# Tuning a minibinder against a bacterial bS18 acetyltransferase

The target is the bacterial [ribosomal protein bS18]-alanine N-acetyltransferase, which acetylates the N-terminus of that ribosomal protein. The site spans helices, strands and loops, and mixes aromatic side chains with charged ones.

Target sequence: MTENDLGIITHLEQLLFEDPWQRKSFEFELNRNRYSICLVLEDKGRIIGYAIVWKIYEEFHIANFAIHPDFQGQKLGTYFLEQLLQYAGNARYALLEVRESNLPARHLYKKFGFKTIMKRHYYYRNGETALVMQKIFEKKKTGT

Starting binder, 79 residues: DVKALAKYFPVLRVKIKVNGKLKTYYVHYLLYVLDNGEYIAFVLNGRAAMIAVVSDRNLRKVARKVVREYEKEVLEEAQ

Co-folded model of the target and the binder:
């Protein structure tokens, strides 16, 4: 992900989410968050997905994860999530937040071994509860 | 080589005056206790939108910095 991608990514963000990140949030991740890894999924030079992940000490946090609307329903979400988890390195666990009402996403993450560990009430701008889900990486305690 | 000893999911209930109205906010952040004696906080604004990273050796100062950064964000959005 580069600065030149942000026009397309912010447009996709507005199409995909009721509470879209603003351009300044993506700019923060690219330029000011030293813990951030900013990724795009491309097909024939076209951005068809994007992700923001944080490597914070032993944690691999999936902060934003999106597939282009025209490419949904083709198992690209599963594929891209598999690719994202390869960036975990020496992390001991992955973490994410998902809307309590988002049953499809919750089912996808459960298939990948994520389990709900807590709830964060009033987490989303509309006051909805987030589920905090965690996947423990069983065989990597301290690196490689 | 700084390592985290512990992680927490704090939330602060704060009231912020926006355009003459006092409104309640739930300020979510990620908090890490570091082995060098520091606390580091990652301030969130819905759907993991990070607005600031703050740190201090004093936990109460971290919380004050979290609130300050969140209040700044709320007031900027209201403009």
């Amino acid at each position: 992900m580069t600065e030149n991608d942000l026009g397309i990514i912010t447009h996709l963000e507005q199409l995909l989410f009721e509470d879209p990140w603003q351009r300044k949030s993506f700019e923060f991740e690219l330029n000011r968050n030293r813990y951030s890894i900013c990724l795009v999924l491309e097909d024939k030079g076209r951005i068809i997905g994007y992700a923001i992940v944080w490597k914070i000490y032993e944690e691999f946090h999936i902060a934003n994860f999106a597939i282009h609307p025209d490419f949904q329903g083709q198992k690209l979400g599963t594929y891209f999530l598999e690719q994202l988890l390869q960036y975990a390195g020496n992390a001991r666990y992955a973490l994410l937040e998902v809307r309590e009402s988002n049953l499809p996403a919750r089912h996808l993450y459960k298939k990948f071994g994520f389990k709900t560990i807590m709830k964060r009430h009033y987490y989303y701008r509309n006051g909805e509860t987030a589920l905090v889900m965690q996947k423990i990486f069983e065989k990597k305690k301290t690196g490689t | 080589d700084v390592k985290a000893l512990a992680k927490y999911f704090p939330v602060l209930r704060v009231k912020i005056k926006v355009n003459g109205k006092l409104k309640t906010y739930y300020v979510h952040y990620l908090l890490y206790v570091l082995d060098n004696g520091e606390y580091i906080a990652f301030v969130l604004n819905g759907r993991a939108a990070m607005i600031a990273v703050v740190s201090d050796r004093n936990l109460r100062k971290v919380a004050r910095k979290v609130v300050r950064e969140y209040e700044k964000e709320v007031l900027e959005e209201a403009q």

All structures and outcomes here are computed, and none has been tested experimentally. Each step mutates the template, meaning the best binder so far, and is compared with it.

## Step 1: p.Tyr29Gln + p.Arg47Met

Binder Tyr29 hydrogen-bonds through its backbone to target Arg120. Binder Arg47, in a loop, forms salt bridges with target Glu13 and Asp19 and a hydrogen bond with Asn64. The pair ranks worse. Met47 lies against target Asp19, Trp21 and Gln22 without the salt bridges, and Gln29 only grazes Arg120. Removing a positive charge from an acidic pocket plausibly hurts, though either mutation could be responsible.

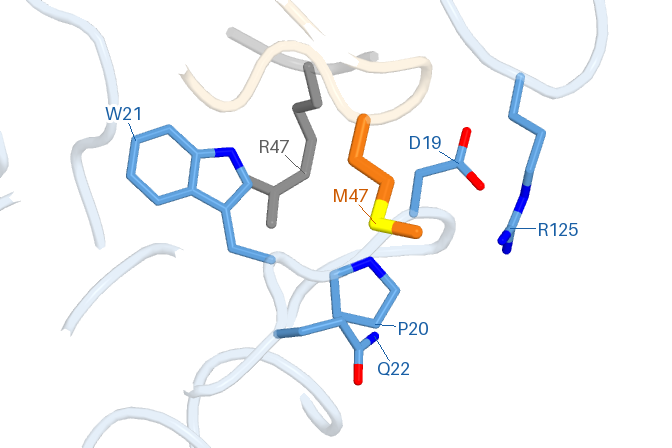
p.Arg47Met near target Asp19, Trp21 and Gln22, with the old binder laid onto the new pose; old side chains are gray, new ones orange and target residues blue. Dashes in these pictures mark polar contacts in a single prediction; only those that persist from model to model count as bonds in the text.

## Step 2: p.Glu77Asp

Glu77, on the binder's helix, pairs with target Arg125. Shortening it is predicted to be tolerated, with no real gain, so the template stays. Asp77 pairs with target Lys24 instead, and one salt bridge apparently substitutes for the other.

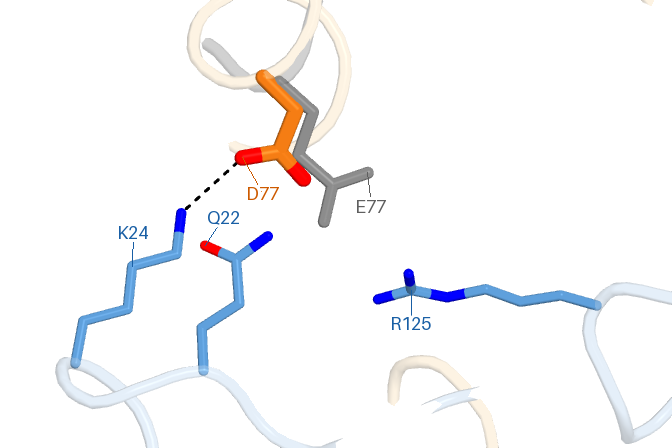
p.Glu77Asp with target Gln22, Lys24 and Arg125.

## Step 3: p.Met50Ile + p.Glu77Asp

Binder Met50, on the fifth strand, rests against target Phe28 and Trp54, while Glu77 reaches Arg125. Computed binding goes down. Ile50 meets the same rings, but binder Leu44 loses Trp54 and Asp77 makes no salt bridge. Since Asp77 alone is tolerated, suspicion falls on isoleucine, whose branched shape may fit less well than flexible methionine.

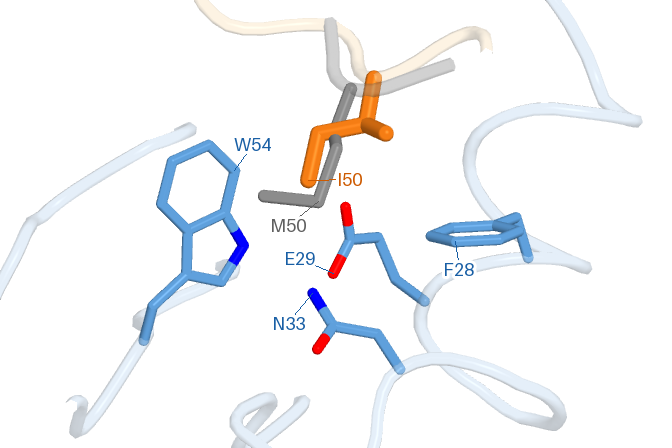
p.Met50Ile with target Phe28 and Trp54.

## Step 4: p.Tyr29Glu

Tyr29, on the binder's third strand, holds target Arg120 through its backbone. This variant ranks far worse, and the complex cannot be modelled reliably. Glutamate has the same backbone, so that contact does not explain the result; the ring may help shape the binder itself.

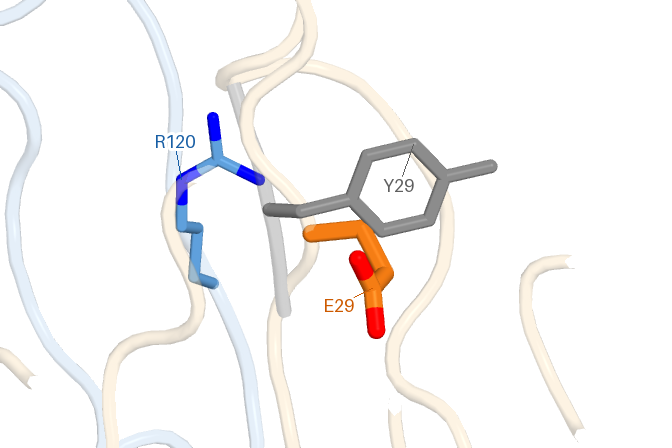
p.Tyr29Glu with target Arg120.

## Step 5: p.Phe9His + p.Tyr29His

Binder Phe9 extends from a loop onto target Leu95, Met118, Arg120 and Val132. Like Tyr29, it also makes a backbone hydrogen bond to Arg120. Predicted binding is much weaker. His9 retains only Arg120, and His29 finds no lasting partner. A polar ring probably suits this greasy patch poorly, although the two effects cannot be separated.

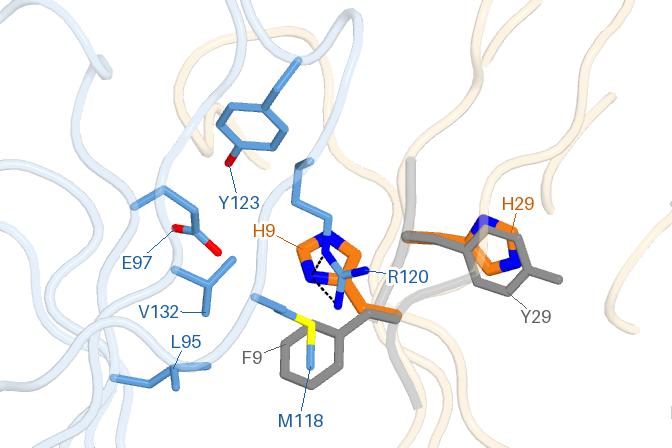
p.Phe9His and p.Tyr29His with target Leu95, Met118, Arg120 and Val132.

## Step 6: p.Ala4His + p.Glu77Asn

Ala4, in a binder loop, touches target Tyr57, and Glu77 pairs with target Arg125. The combination underperforms in silico. His4 hydrogen-bonds to target Glu58 instead, while neutral Asn77 only brushes Gln22 and Lys24. The new bond may not repay the lost packing and charge pairing.

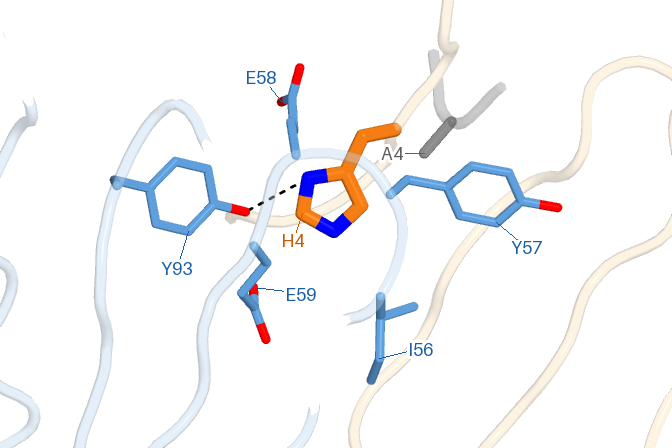
p.Ala4His with target Tyr57 and Glu58.

## Step 7: p.Ile40Trp

Ile40, on the binder's fourth strand, makes only glancing contact with target Tyr35 and Tyr57. Tryptophan is predicted to be severely damaging. It scarcely reaches Tyr35, and the contacts offer no clear explanation. Its bulk might disturb the binder's own packing.

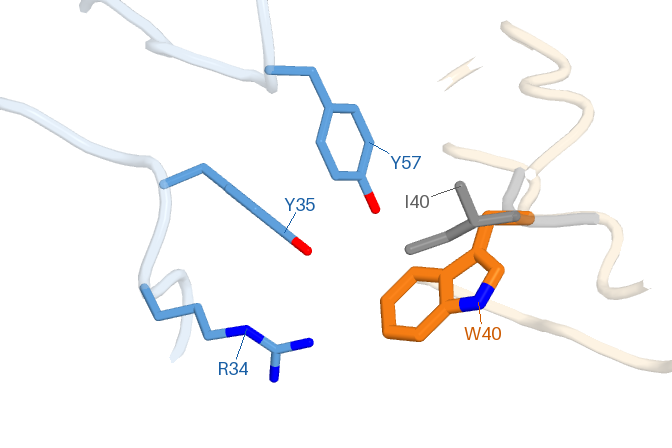
p.Ile40Trp with target Tyr35 and Tyr57.

## Step 8: p.Phe9Tyr

This mutation adds a hydroxyl to the binder ring that covers target Leu95, Met118, Arg120 and Val132. It ranks worse. Tyr9 loses Val132, and the backbone bonds from binder positions 9 and 29 to Arg120 disappear. As with histidine, polarity seems unwelcome here, and this time the mutation is isolated.

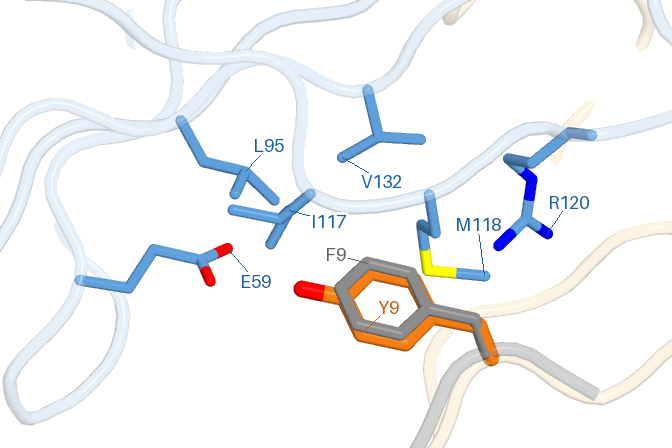
p.Phe9Tyr with target Leu95, Met118, Arg120 and Val132.

## Step 9: p.Pro10Glu + p.Glu76Tyr

Binder Pro10 offers a backbone hydrogen bond to target Arg120, and helical Glu76 skims target Lys24. Computed binding is essentially unchanged, and neither mutation is kept. Glu10 preserves the bond and Tyr76 remains peripheral, suggesting that neither original side chain is essential. Binder Phe9 and Tyr29 lose their bonds to Arg120 without evident cost.

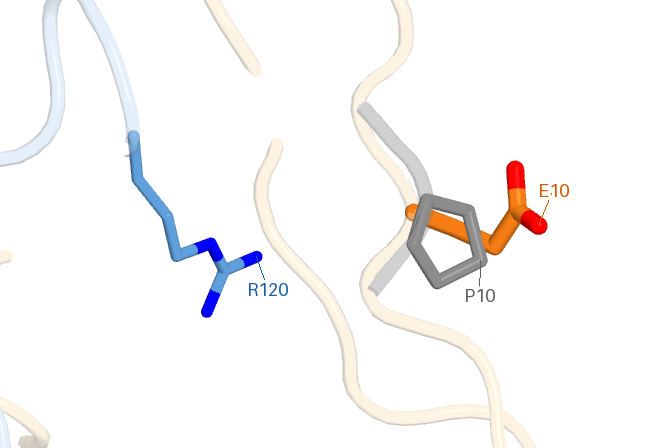
p.Pro10Glu with target Arg120.

## Step 10: p.Lys7Ile + p.Tyr29His

Lys7, on the binder's first strand, forms a salt bridge with target Glu59, and Tyr29 bonds to target Arg120. Predicted binding is weaker. Ile7 cannot pair with the acid and hardly touches its surroundings, while His29 keeps the backbone bond. The missing salt bridge or the missing tyrosine ring could account for the drop.

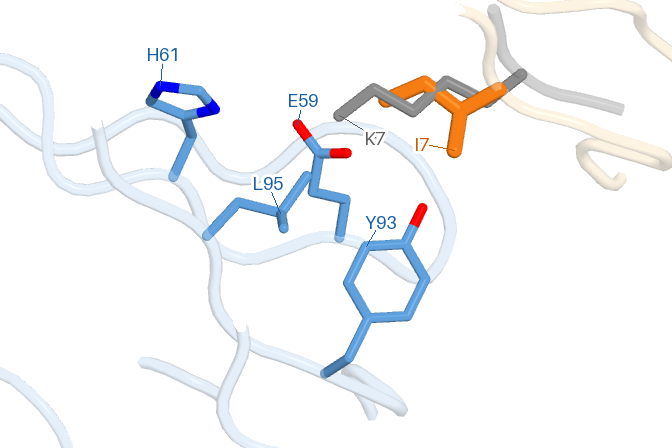
p.Lys7Ile with target Glu59, Tyr93 and Leu95.

## Step 11: p.Pro10Leu + p.Met50Glu

Binder Pro10 bonds to target Arg120, and Met50 lies against target Phe28 and Trp54. The variant ranks far worse, with no dependable binding arrangement. Placing a carboxylate against aromatic rings is a likely cost, though Leu10 may contribute.

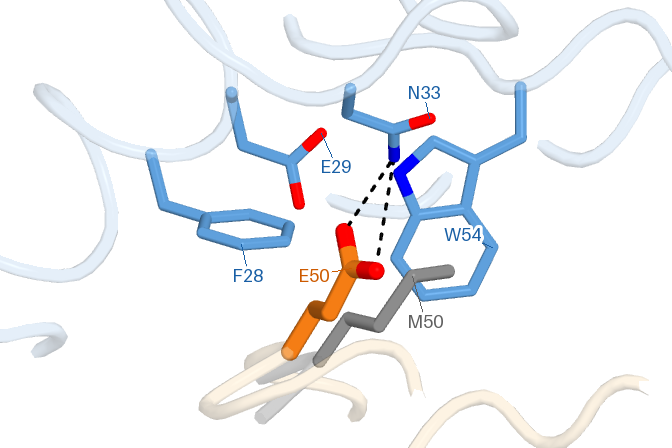
p.Met50Glu with target Phe28, Glu29 and Trp54.

## Step 12: p.Tyr26Lys + p.Met50Leu

Tyr26, on the binder's third strand, leans on target Tyr122, and Met50 contacts target Phe28 and Trp54. Computed binding falls sharply, and the binder's placement is again uncertain. Leucine preserves hydrophobicity, so the cause may be its shape, the loss of ring contact with Tyr122, or both.

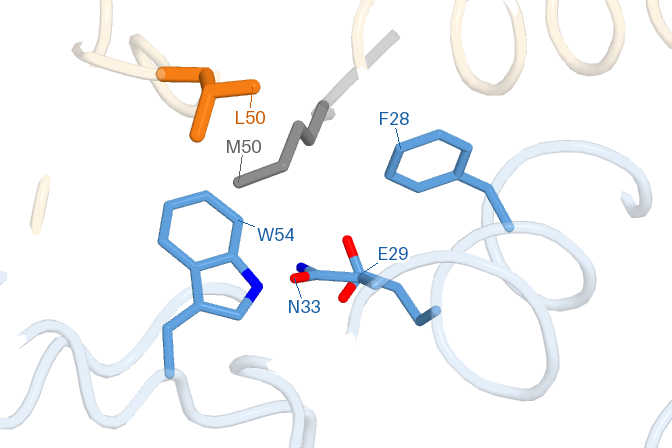
p.Met50Leu with target Phe28 and Trp54, the variant laid onto the earlier design's pose.

## Step 13: p.Ala48Gly

Ala48, on the binder's fifth strand, touches target Ala63 and makes a backbone hydrogen bond to Tyr123. Removing its methyl group is predicted to be advantageous, and this variant becomes the template.

Gly48 itself makes little contact, but binder Gly46 gains a backbone-to-backbone bond with target Arg125. Binder Arg47 shifts toward target Pro20 and Trp21, giving up Glu13, Phe17 and Asn64. Glycine's flexibility probably lets the neighboring loop settle differently.

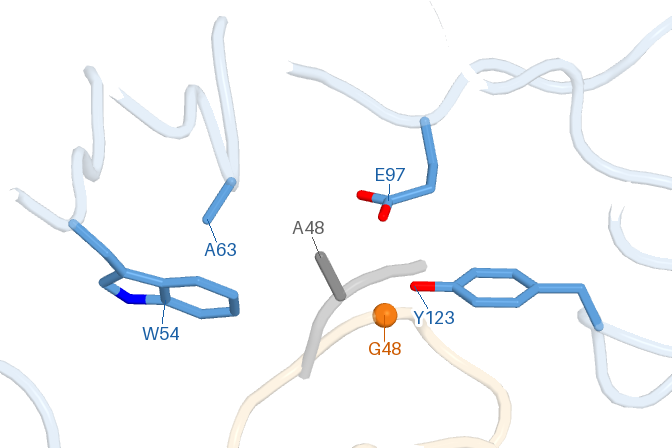
p.Ala48Gly with target Trp54, Ala63 and Tyr123.

## Step 14: p.Tyr32Phe + p.Asn45Tyr

Binder Tyr32, on the third strand, rests on target Ile56 and Tyr57 and hydrogen-bonds to Glu59. Asn45, on the fourth, grazes target Ser25. The pair outperforms the template in silico, and both mutations are carried forward with Gly48.

Phe32 keeps the packing without the hydrogen bond, and Tyr45 lightly touches target Arg125. Binder Arg47 regains target Glu13 and Phe17 but loses its Asp19 salt bridge, and the Gly46 bond disappears. The gain may come from this loop rearrangement, and neither mutation can be credited alone.

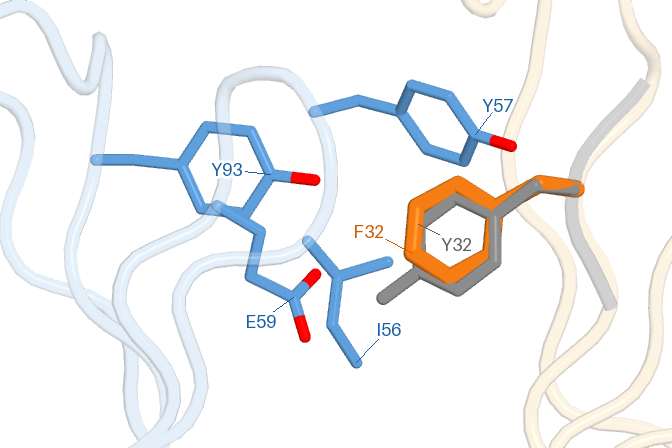
p.Tyr32Phe with target Ile56, Tyr57 and Glu59.

## Step 15: p.Val2Ile

Val2, in the binder's N-terminal loop, is in faint contact with target Tyr57. The variant ranks about level, so valine stays. Ile2 is just as marginal, which suggests that an extra carbon has little to engage here.

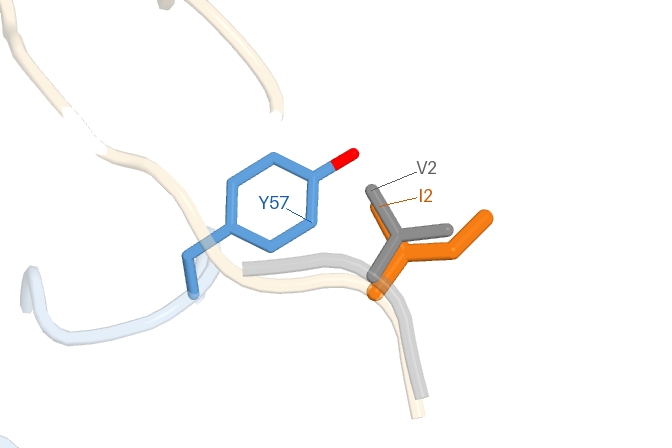
p.Val2Ile with target Tyr57.

## Step 16: p.Leu34Phe + p.Glu73Thr

Leu34, on the binder's third strand, sits against target Tyr57, and helical Glu73 pairs with target Lys24. Together the mutations are predicted to be damaging. Phe34 keeps Tyr57, but binder Phe32 and Ile40, which both reach it in this template, lose it. Thr73 has no stable partner, and binder Glu76 also loses a salt bridge to Lys24. Crowding and lost charge pairing are both plausible causes.

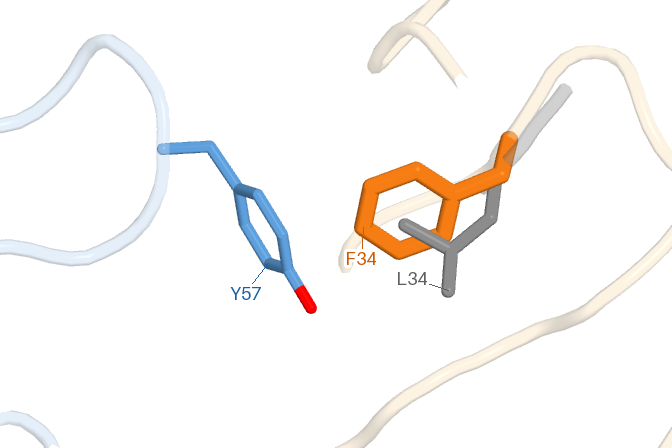
p.Leu34Phe with target Tyr57.

## Step 17: p.Leu34Tyr + p.Phe42Val

Binder Leu34 contacts target Tyr57, while Phe42, on the fourth strand, covers target Tyr35 and Ile56. The variant underperforms badly in silico. Tyr34 meets Tyr57, again at the expense of binder Phe32 and Ile40, and Val42 only skims target Trp54 and Ile56. The pair probably overfills one spot and underfills another.

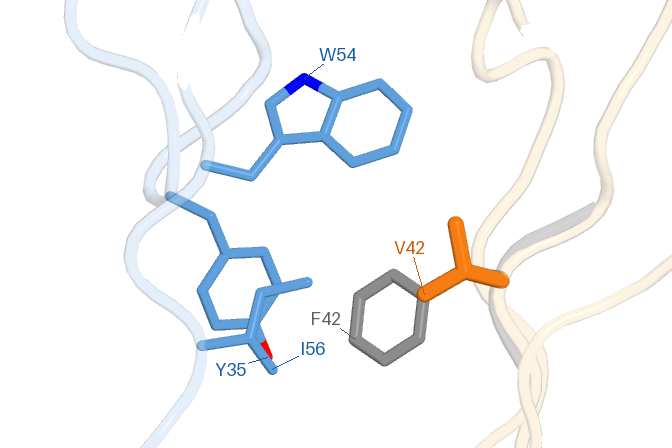
p.Phe42Val with target Tyr35, Trp54 and Ile56.

## Step 18: p.Lys7Ile + p.Phe9His

Binder Lys7 pairs with target Glu59, and Phe9 occupies the patch of target Leu95, Met118 and Val132. Computed binding goes down. Ile7 settles against target Tyr93, while His9 hydrogen-bonds to Glu59 but leaves Met118 and Val132. Binder His28 also loses target Tyr122. The new contacts seem a poor exchange for the salt bridge and nonpolar coverage.

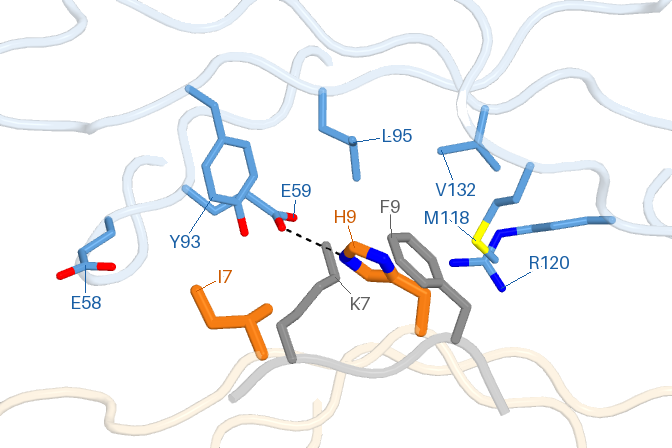
p.Phe9His and p.Lys7Ile with target Glu59, Tyr93, Leu95 and Met118.

## Step 19: p.His28Arg + p.Arg47Lys

His28, on the binder's third strand, nestles among target Arg120, Tyr122 and Tyr123, hydrogen-bonding to Arg120 and the backbone of His121 and Tyr122. Binder Arg47 now pairs with target Glu13 and bonds to Asn64 and the Asp19 backbone. Predicted binding is far weaker.

Arg28 retains only Tyr123, and nearby binder residues lose their hold on Arg120 and Tyr122. Lys47 keeps its salt bridge and packing but drops the Asn64 and Asp19 hydrogen bonds. Both sites probably depend on precise geometry, and Arg28 may also be repelled by Arg120.

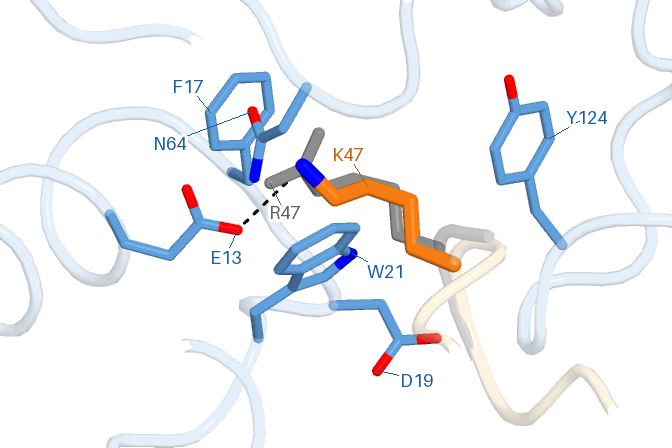
p.Arg47Lys with target Glu13, Asp19, Trp21 and Asn64.

## What this target wants from a binder

The best design is the step 14 template, p.Tyr32Phe + p.Asn45Tyr + p.Ala48Gly. It ranks far better than the start, and its interface is predicted with confidence.

Final binder: DVKALAKYFPVLRVKIKVNGKLKTYYVHYLLFVLDNGEYIAFVLYGRGAMIAVVSDRNLRKVARKVVREYEKEVLEEAQ

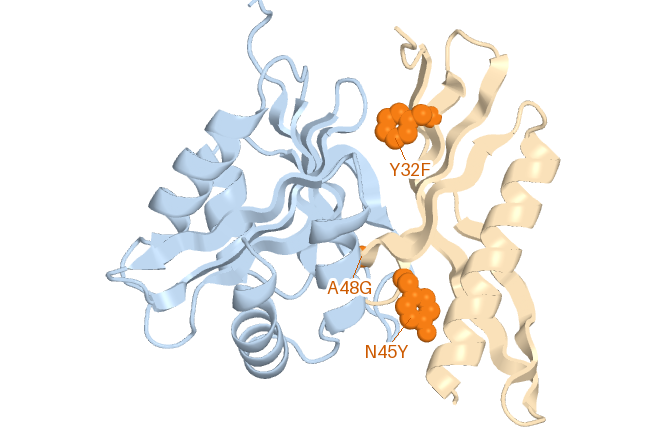
The final complex, with the target pale blue, the binder pale orange and side chains that differ from the start as orange spheres.

The predictions favor nonpolar side chains of well-matched size. Binder Phe9 covers target Leu95, Met118 and Val132, and Met50 meets target Phe28 and Trp54. Binder Phe32, Leu34, Ile40 and Phe42 line target Tyr35, Ile56 and Tyr57.

For polar anchors, they favor binder His28 on the target's Arg120 to Tyr123 stretch, with Tyr26 beside it, and Arg47 reaching target Glu13 and Asn64. Binder Lys7 complements target Glu59, and acids on the binder helix face target Lys24 and Arg125. Most of these preferences rest on paired mutations and remain tentative. Gly48 is the one gain isolated by a single mutation, while Phe32 and Tyr45 are supported only together.

The predictions argue against a polar ring at binder position 9, great bulk at 40 and replacing Tyr29. Less firmly, they disfavor aromatics at 34, a small residue at 42 and branched or acidic side chains at 50. Positions 2, 10, 76 and 77 allow some variation, but without a predicted gain.